# Reshaping a nanobody's contacts with a DUF2267 protein

The starting design is a 125-residue nanobody that rests its CDR3 loop mainly against helices of its target, a DUF2267 domain-containing protein from Pseudomonadota.

Target sequence: MSLTGLEVFDETLHKTNTWLKEIGEMLGSDRREAYQALRAVLHCLRDRLTIDEAAHLGEQLPMLIRGIYYEAWRPAGKPEKIRSREEFLALIDTRLPNTALVNREDAVRAVFQTLENHVSAGEIGHVVQSLPKEIRALWPVTWASSGPAAK

Starting nanobody: EVQLVESGGGLVQPGGSLRLSCAASGFTVSKFLVAWFRQAPGKEREGVSGIKESEGSIYYADSVKGRFTISSDNAKNTVYLQMNSLRPEDTAVYYCARLFPNDFEPLDPRGYVYWGKGTLVTVSS

Predicted structure:
Amino acid sequence: MSLTGLEVFDETLHKTNTWLKEIGEMLGSDRREAYQALRAVLHCLRDRLTIDEAAHLGEQLPMLIRGIYYEAWRPAGKPEKIRSREEFLALIDTRLPNTALVNREDAVRAVFQTLENHVSAGEIGHVVQSLPKEIRALWPVTWASSGPAAK
Amino acid sequence: EVQLVESGGGLVQPGGSLRLSCAASGFTVSKFLVAWFRQAPGKEREGVSGIKESEGSIYYADSVKGRFTISSDNAKNTVYLQMNSLRPEDTAVYYCARLFPNDFEPLDPRGYVYWGKGTLVTVSS
């Protein structure tokens, strides 16, 4: 028997819980902290993408996660002019509660890995290519060719 | 911020022992794979030993098996590398690093995204 009585709602709850479990496992955190990381990183990523790329990524998100992703989006003035890793991570800090035990860079890497696990490789490629080099480096797809020797 | 601070390096005679420490902050050492790497002059960085206590996983490079022992102390959030029967070939800068989950082998440096500054170990007669 479905939890909500409507299969599409049960499905998006299930997918959202799957994403939160994956993120929580990577961070060593509970679901609440995983949710905070998911929301913060999705918003900062959305705001760094062009409007078209943000919309294309949104099309591949589960329904509830897409709602989180679009919350409070102001497309005018995007992409924000953030080029460095430190600038991006500073924005993440502003979206995480002061009591969070989750490291901001871990949060970004975990959410990016989770996006790579569930979004098509083609769309991930487009998103990564639209980002500045230092932010691209936070995506797991870029690690295979740029390990410690490439630093 | 994830930080890893190595200590315990120094000069030692062949056959001697040293214990390296990696003090971690910004994460709980038992929940992640933490590993020691080393880099001798003119050589590539190579994996030495790693531990992920939450999974009971311990890894050693073949060149150090039986001589080196890795351990952790959760109360101090610190990983240790006990190095016995040291040889001149063990001379290197030793780095502590923390894995972020990926598909590389456990002691492949490409899978590690957080690194300490290193501590020098010199083994000479």

Numbering is sequential along each chain, with no antibody scheme. The binder's Phe100 lies among target Met26, Asp106, Arg109, Ala110 and Trp143, while its Arg98 and Tyr114 make polar contacts with target Asp106.

All structures and binding changes here are computed, and none is measured. Each variant is made from the running best and compared with it. Replacements are in the binder's CDR3 unless stated otherwise.

## 1. Arg110 to Phe, Val113 to Glu

Binder Arg110 rests against target Pro148, and Val113 against target Arg109 and Trp143. Would you expect these replacements to improve, impair or maintain binding?

They likely impair it, and the starting design stays. The variant has no reliable pose. A charged glutamate may sit poorly beside the tryptophan ring, but the two effects cannot be separated.

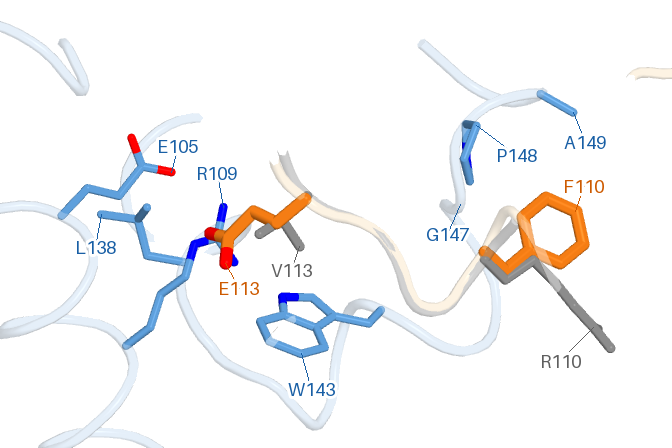
Arg110 to Phe and Val113 to Glu, laid onto the earlier pose near target Arg109, Trp143 and Pro148, with old side chains gray, new ones orange and target residues blue. Only one of the repeated predictions is pictured each time, with dashes for its possible hydrogen bonds; the text follows the consensus of the predictions, so the two can differ.

## 2. Pro101 to Tyr

Binder Pro101 touches target Met26. Does tyrosine leave predicted binding unchanged?

No, predicted binding goes up, and this becomes the running best. The pose shifts, and Tyr101 hydrogen-bonds to target Arg109 while lying against Pro140 and Trp143. Its long aromatic side chain probably reaches a surface that proline cannot.

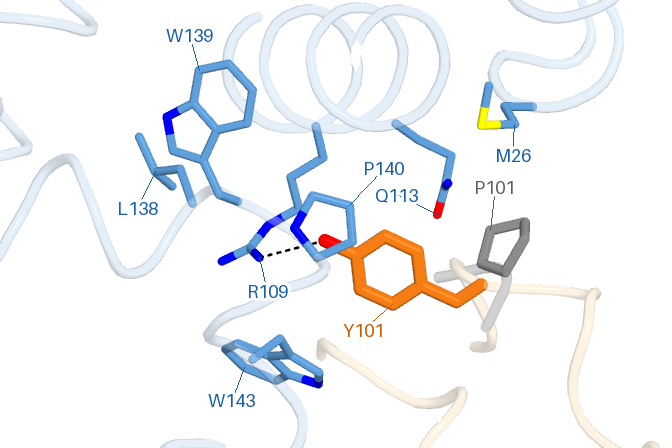
Pro101 to Tyr, with target Met26, Arg109, Pro140 and Trp143.

## 3. Phe100 to Leu, Val113 to Pro

Binder Phe100 now contacts target Met26, Asp106, Arg109 and Ala110, and Val113 still meets target Arg109 and Trp143. Is a gain, a loss or no change predicted?

A large loss, so neither replacement is kept. No dependable pose emerges. Altering two nonpolar contacts around target Arg109 may unsettle this version of the loop.

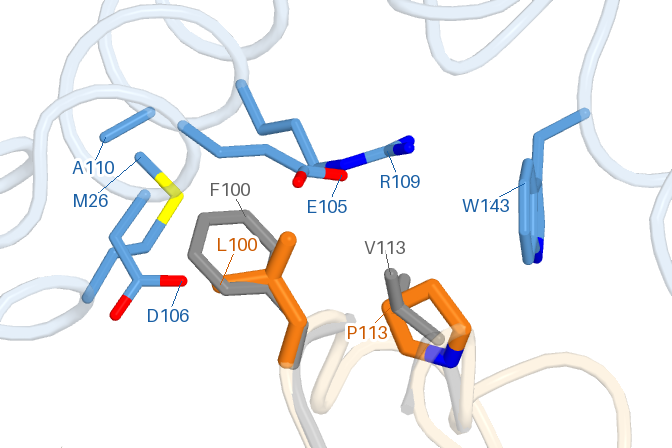
Phe100 to Leu and Val113 to Pro, laid onto the earlier pose beside target Met26, Asp106, Arg109 and Trp143.

## 4. Phe100 to Leu

Here only binder Phe100 changes, at its seat among target Met26, Asp106, Arg109 and Ala110. Which is predicted to bind more tightly, the variant or the running best?

The running best, by a wide margin. The variant's placement is uncertain. With these particular neighbors in the loop, the smaller leucine may not fill the space the ring occupies.

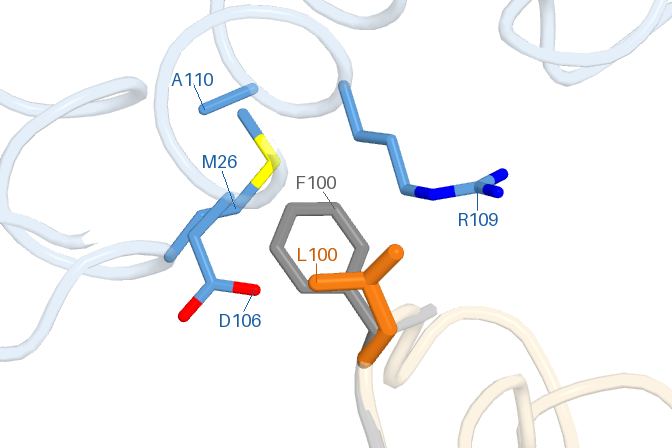
Phe100 to Leu, laid onto the earlier pose among target Met26, Asp106, Arg109 and Ala110.

## 5. Tyr101 to Leu, Arg110 to Ser, Tyr114 to Leu

Binder Tyr101 contacts target Arg109, Pro140 and Trp143, and Arg110 grazes target Trp143 and Ala149. Tyr114 touches target Glu105 and hydrogen-bonds to Asp106. Should modelled binding improve, weaken or hold?

It likely weakens greatly, and the variant is dropped. No pose can be trusted. Removing both tyrosines, with their rings and hydroxyls, is a plausible cause.

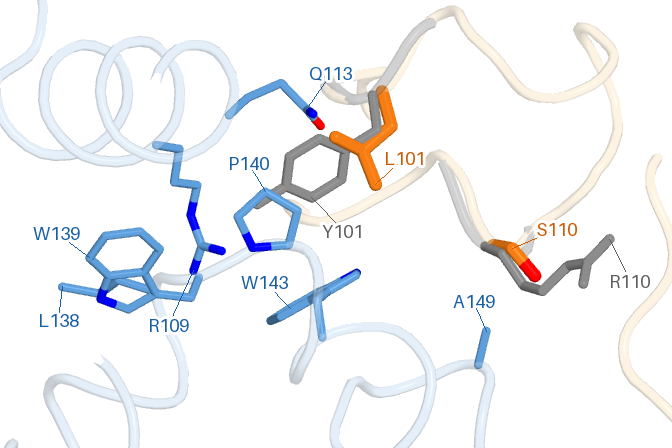
Tyr101 to Leu and Arg110 to Ser, laid onto the earlier pose near target Arg109, Pro140, Trp143 and Ala149.

## 6. Arg98 to Lys, Asp103 to Thr

Binder Arg98 forms a salt bridge with target Asp106, while binder Asp103 has no lasting target contact. Does predicted binding stay the same?

No, it rises, and both replacements enter the running best. The pose shifts: Lys98 holds no consistent contact, and Thr103 brushes target Gln113 and Asn117. Binder Phe32 in CDR1 gains target Leu27 and Gly28, and Tyr101 settles against target Arg109, although Tyr114 leaves target Glu105. The new fit may outweigh the lost salt bridge, but neither replacement can be credited alone.

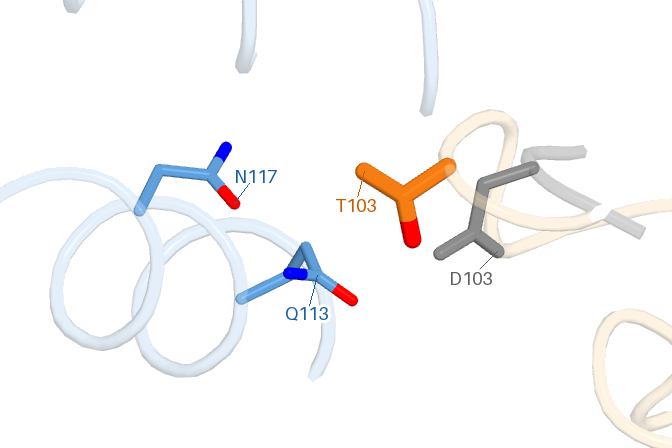
Asp103 to Thr, with target Gln113 and Asn117.

## 7. Val113 to Pro

Binder Val113 sits against target Arg109 and Trp143. Does the prediction show a gain, a loss or no change?

A large loss, so valine stays. Pro113 keeps both partners, Lys98 bridges to target Asp106, and Tyr114 regains target Glu105. However, Phe32 loses target Leu27 and Gly28, and binder Arg110 loses target Ala144. Proline may constrain this version of the loop awkwardly, though the contacts alone do not explain so large a drop.

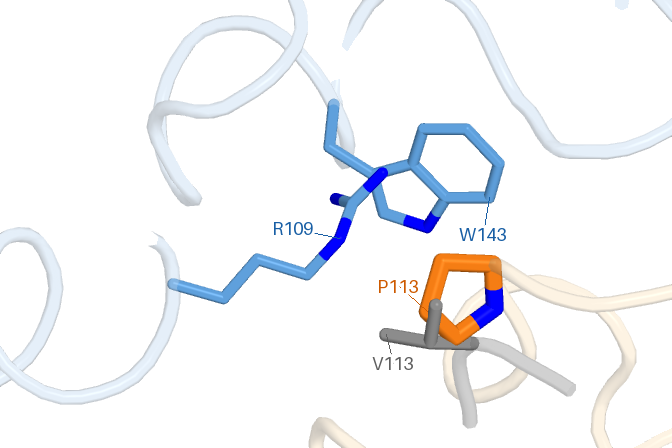
Val113 to Pro, with target Arg109 and Trp143.

## 8. Phe100 to Leu, Tyr101 to Gln, Tyr112 to Val

Binder Phe100 meets target Met26, Asp106, Arg109 and Ala110, while Tyr101 spans target Arg109, Gln113, Pro140 and Trp143. Tyr112 makes a backbone hydrogen bond to target Trp143. Which should bind more tightly, this variant or the running best?

The running best is predicted to, by far. The variant finds no convincing pose, perhaps because three aromatic rings leave the loop together.

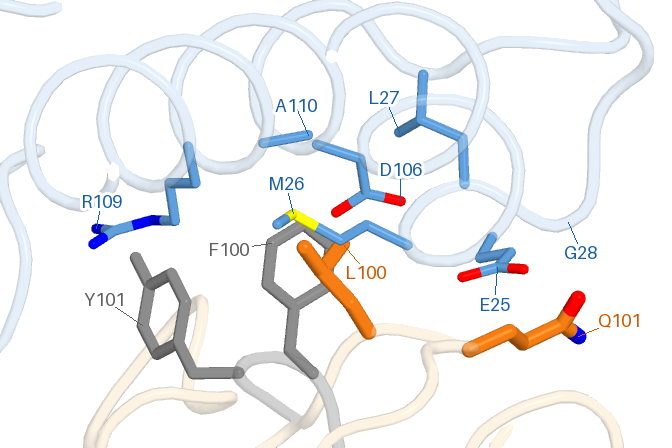
Phe100 to Leu and Tyr101 to Gln, with target Glu25, Met26, Asp106 and Arg109.

## 9. Phe104 to Tyr, Pro109 to Asp, Tyr114 to Phe

Binder Phe104 skims target Ala144, Pro109 rests on target Ala149, and Tyr114 hydrogen-bonds to target Asp106. Do you expect stronger, weaker or similar binding?

Binding is likely much weaker, and nothing is carried forward. The pose is unresolved. Losing the hydroxyl that faces target Asp106 could matter, as could putting a charge beside a nonpolar alanine.

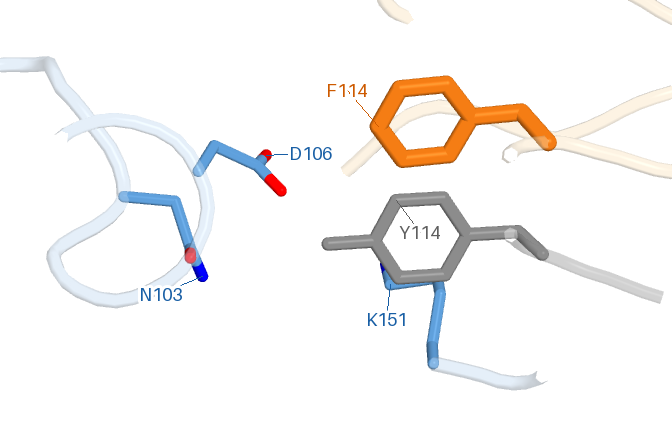
Tyr114 to Phe, with target Asn103, Asp106 and Lys151.

## 10. Arg110 to Leu

Binder Arg110 lies against target Ala144. Is computed binding unchanged with leucine?

No, it goes down, and arginine stays. Leu110 only grazes target Trp143 and Ala144. Arginine's long, flexible side chain may reach this edge of the site more easily.

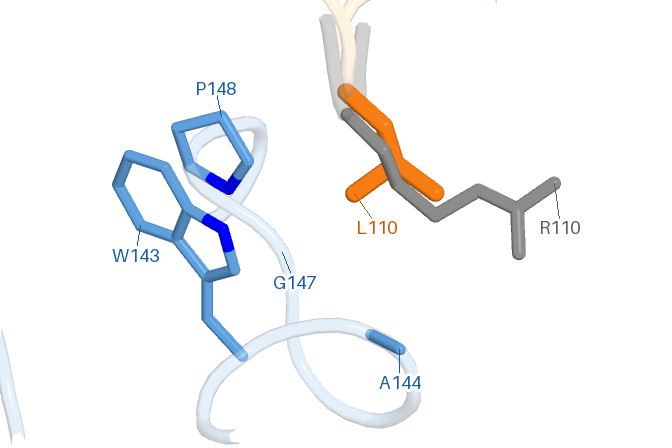
Arg110 to Leu, with target Trp143, Ala144 and Pro148.

## 11. Phe100 to Leu, Thr103 to Asp, Arg110 to Lys

Binder Phe100 sits among target Met26, Asp106, Arg109 and Ala110. Thr103 lightly contacts target Gln113 and Asn117, and Arg110 meets target Ala144. Is the forecast a gain, a loss or no change?

A large loss, and the running best stands. With no reliable pose and three simultaneous changes, the cause remains open.

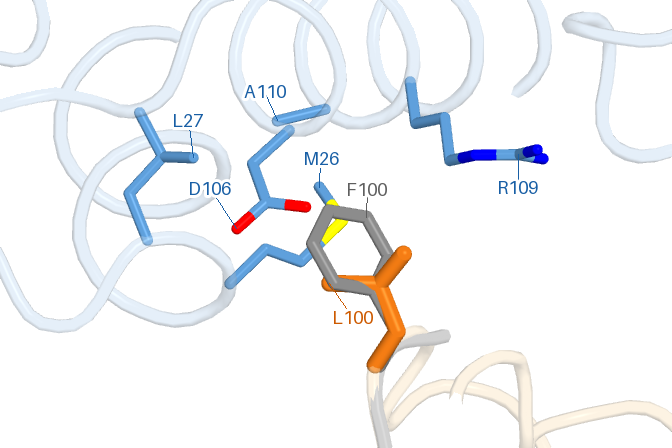
Phe100 to Leu, laid onto the earlier pose with target Met26, Asp106, Arg109 and Ala110.

## 12. Phe100 to Leu, Asn102 to Ile, Val113 to Pro

Binder Phe100 contacts target Met26, Asp106, Arg109 and Ala110. Asn102 just reaches target Glu25, and Val113 meets target Arg109 and Trp143. Which does the prediction favor, the variant or the running best?

The variant, by a wide margin, so all three replacements are kept. Leu100 contacts target Met26, Asp106 and Arg109, Ile102 rests against target Glu25, and Pro113 meets target Arg109.

Binder Gly26 gains a backbone hydrogen bond to target Asn103, Lys98 bridges to target Asp106, and Tyr114 regains target Glu105. Meanwhile, Phe32 loses target Gly28, Arg110 loses target Ala144, and Tyr101 loses its hydrogen bond to target Arg109.

Leu100 and Pro113 each hurt when tried alone in earlier designs, so the residues probably fit as a set. Ile102 is never tested alone and cannot take sole credit.

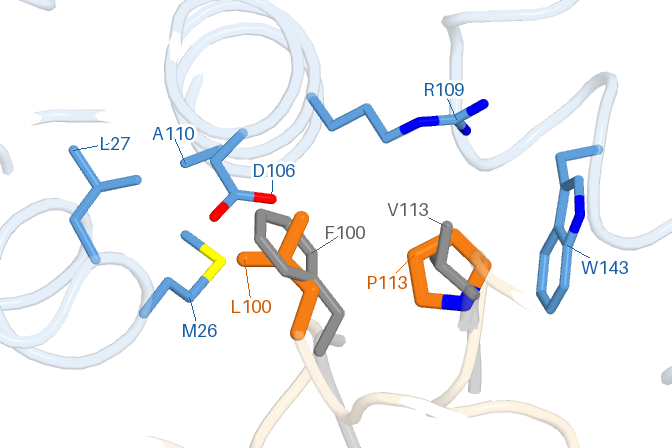
Phe100 to Leu and Val113 to Pro, with target Met26, Asp106, Arg109 and Trp143.

## 13. Tyr101 to Leu

Binder Tyr101 now lies along target Arg109, Gln113 and Pro140. Is leucine likely to improve, impair or maintain binding?

It is predicted to impair binding sharply, so tyrosine stays. Leu101 touches target Gln113, Pro140 and Trp143 but misses Arg109. Ile102 gains target Met26, while Gly26 loses its bond to target Asn103. Since tyrosine has no hydrogen bond to target Arg109 in the running best, its broad ring is probably what matters.

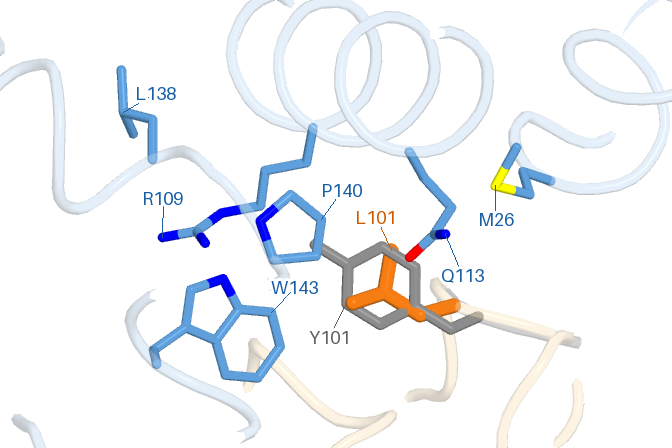
Tyr101 to Leu, with target Arg109, Gln113, Pro140 and Trp143.

## 14. Gly26 to Leu

Binder Gly26, in CDR1, makes a backbone hydrogen bond to target Asn103. Does leucine leave modelled binding as it is?

No, it falls steeply, and glycine is retained. Leu26 makes only slight contact with target Asn103, though Ile102 gains target Met26. Glycine's small size and flexibility probably allow the close approach the bond needs.

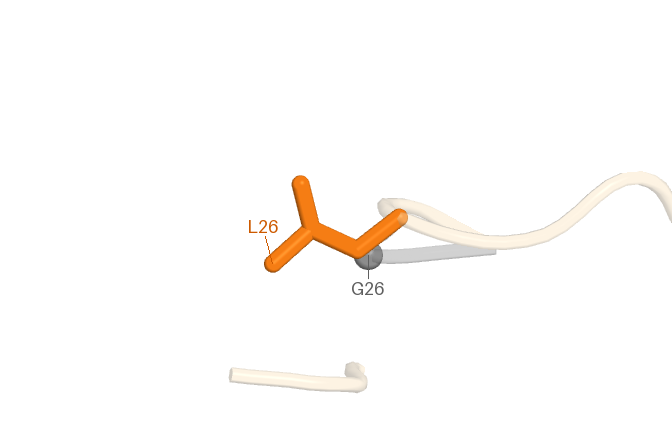
Gly26 to Leu, with no target residue close enough to be drawn.

## 15. Tyr114 to Phe

Binder Tyr114 lies against target Glu105, Asp106 and Arg109, hydrogen-bonding to both the side chain and backbone of Asp106. Is a gain, a loss or no change expected?

A large predicted loss, so tyrosine stays. The variant cannot be placed with confidence. Only a hydroxyl is removed, which suggests that this group helps anchor the binder to target Asp106.

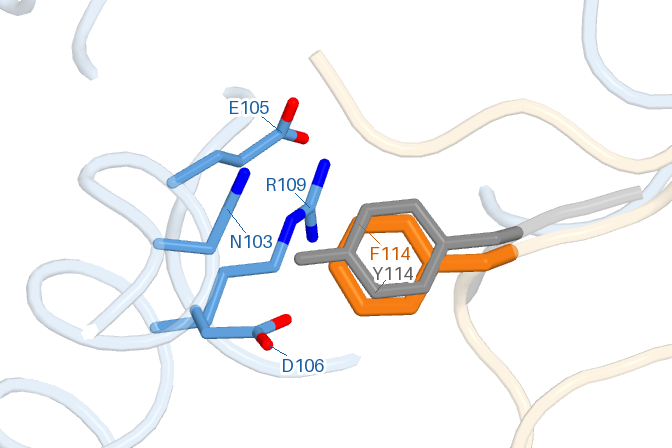
Tyr114 to Phe, with target Glu105, Asp106 and Arg109.

## 16. Pro109 to Leu, Tyr114 to Ile

Binder Pro109 touches target Ala149, while Tyr114 contacts target Glu105 and Arg109 and hydrogen-bonds to Asp106. Which is modelled as the tighter binder, the variant or the running best?

The running best, by a long way. Leu109 meets target Pro148 instead, and Ile114 scarcely reaches target Asp106. Binder Val2 gains target Asn103 as Gly26 loses its bond there, while Phe32 gains target Gly28 and Ile102 gains target Met26. These scattered contacts probably cannot make up for the tyrosine's hydrogen bonds.

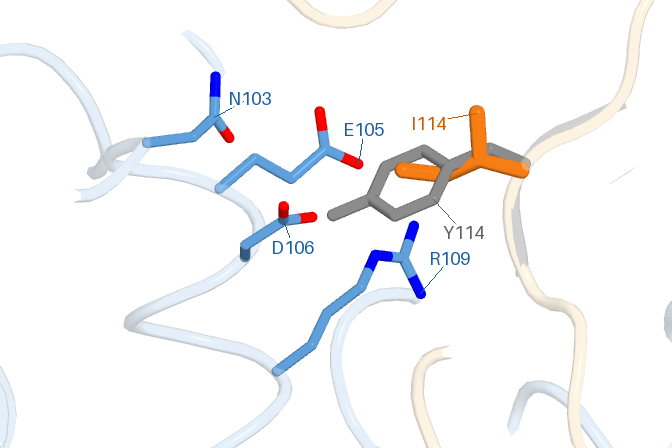
Tyr114 to Ile, with target Asn103, Glu105, Asp106 and Arg109.

## What this target wants from a binder

Variant 12 is the overall best, with a confidently modelled interface and far stronger predicted binding than the start. It carries Arg98 to Lys, Phe100 to Leu, Pro101 to Tyr, Asn102 to Ile, Asp103 to Thr and Val113 to Pro.

Final nanobody: EVQLVESGGGLVQPGGSLRLSCAASGFTVSKFLVAWFRQAPGKEREGVSGIKESEGSIYYADSVKGRFTISSDNAKNTVYLQMNSLRPEDTAVYYCAKLLYITFEPLDPRGYPYWGKGTLVTVSS

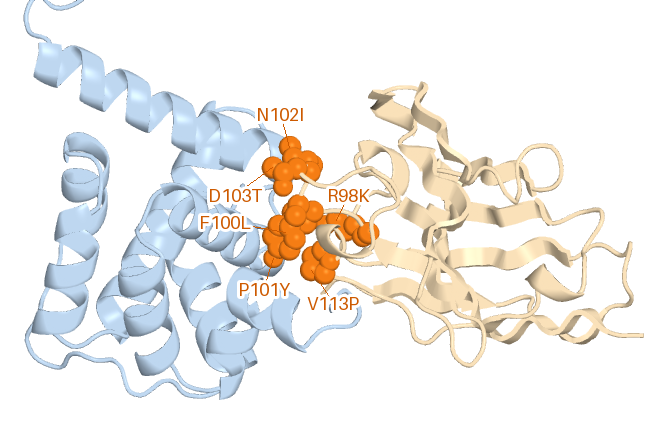
The whole final complex, with the target pale blue, the binder pale orange and side chains that differ from the start as orange spheres.

The predictions favor a binder centered on the target's helical Asp106 and Arg109. Tyrosine at binder position 114 hydrogen-bonds to Asp106, and a positive side chain at 98 can bridge to it. A tyrosine ring at 101 covers target Arg109, Gln113 and Pro140. Nonpolar Leu100, Ile102 and Pro113 are favored as a set, with Lys98 and Thr103 already present, and together meet target Glu25, Met26, Asp106 and Arg109.

At the edges, the predictions favor glycine at binder position 26, beside target Asn103, and arginine over leucine at 110. Binder Phe32 also contacts target Leu27, while Pro109 and framework Trp115 meet target Ala149 and Pro148, respectively, though none is tested alone.

The predictions argue against removing the hydroxyl at binder position 114, swapping the ring at 101 for leucine, adding bulk at 26, or introducing Leu100 or Pro113 on its own.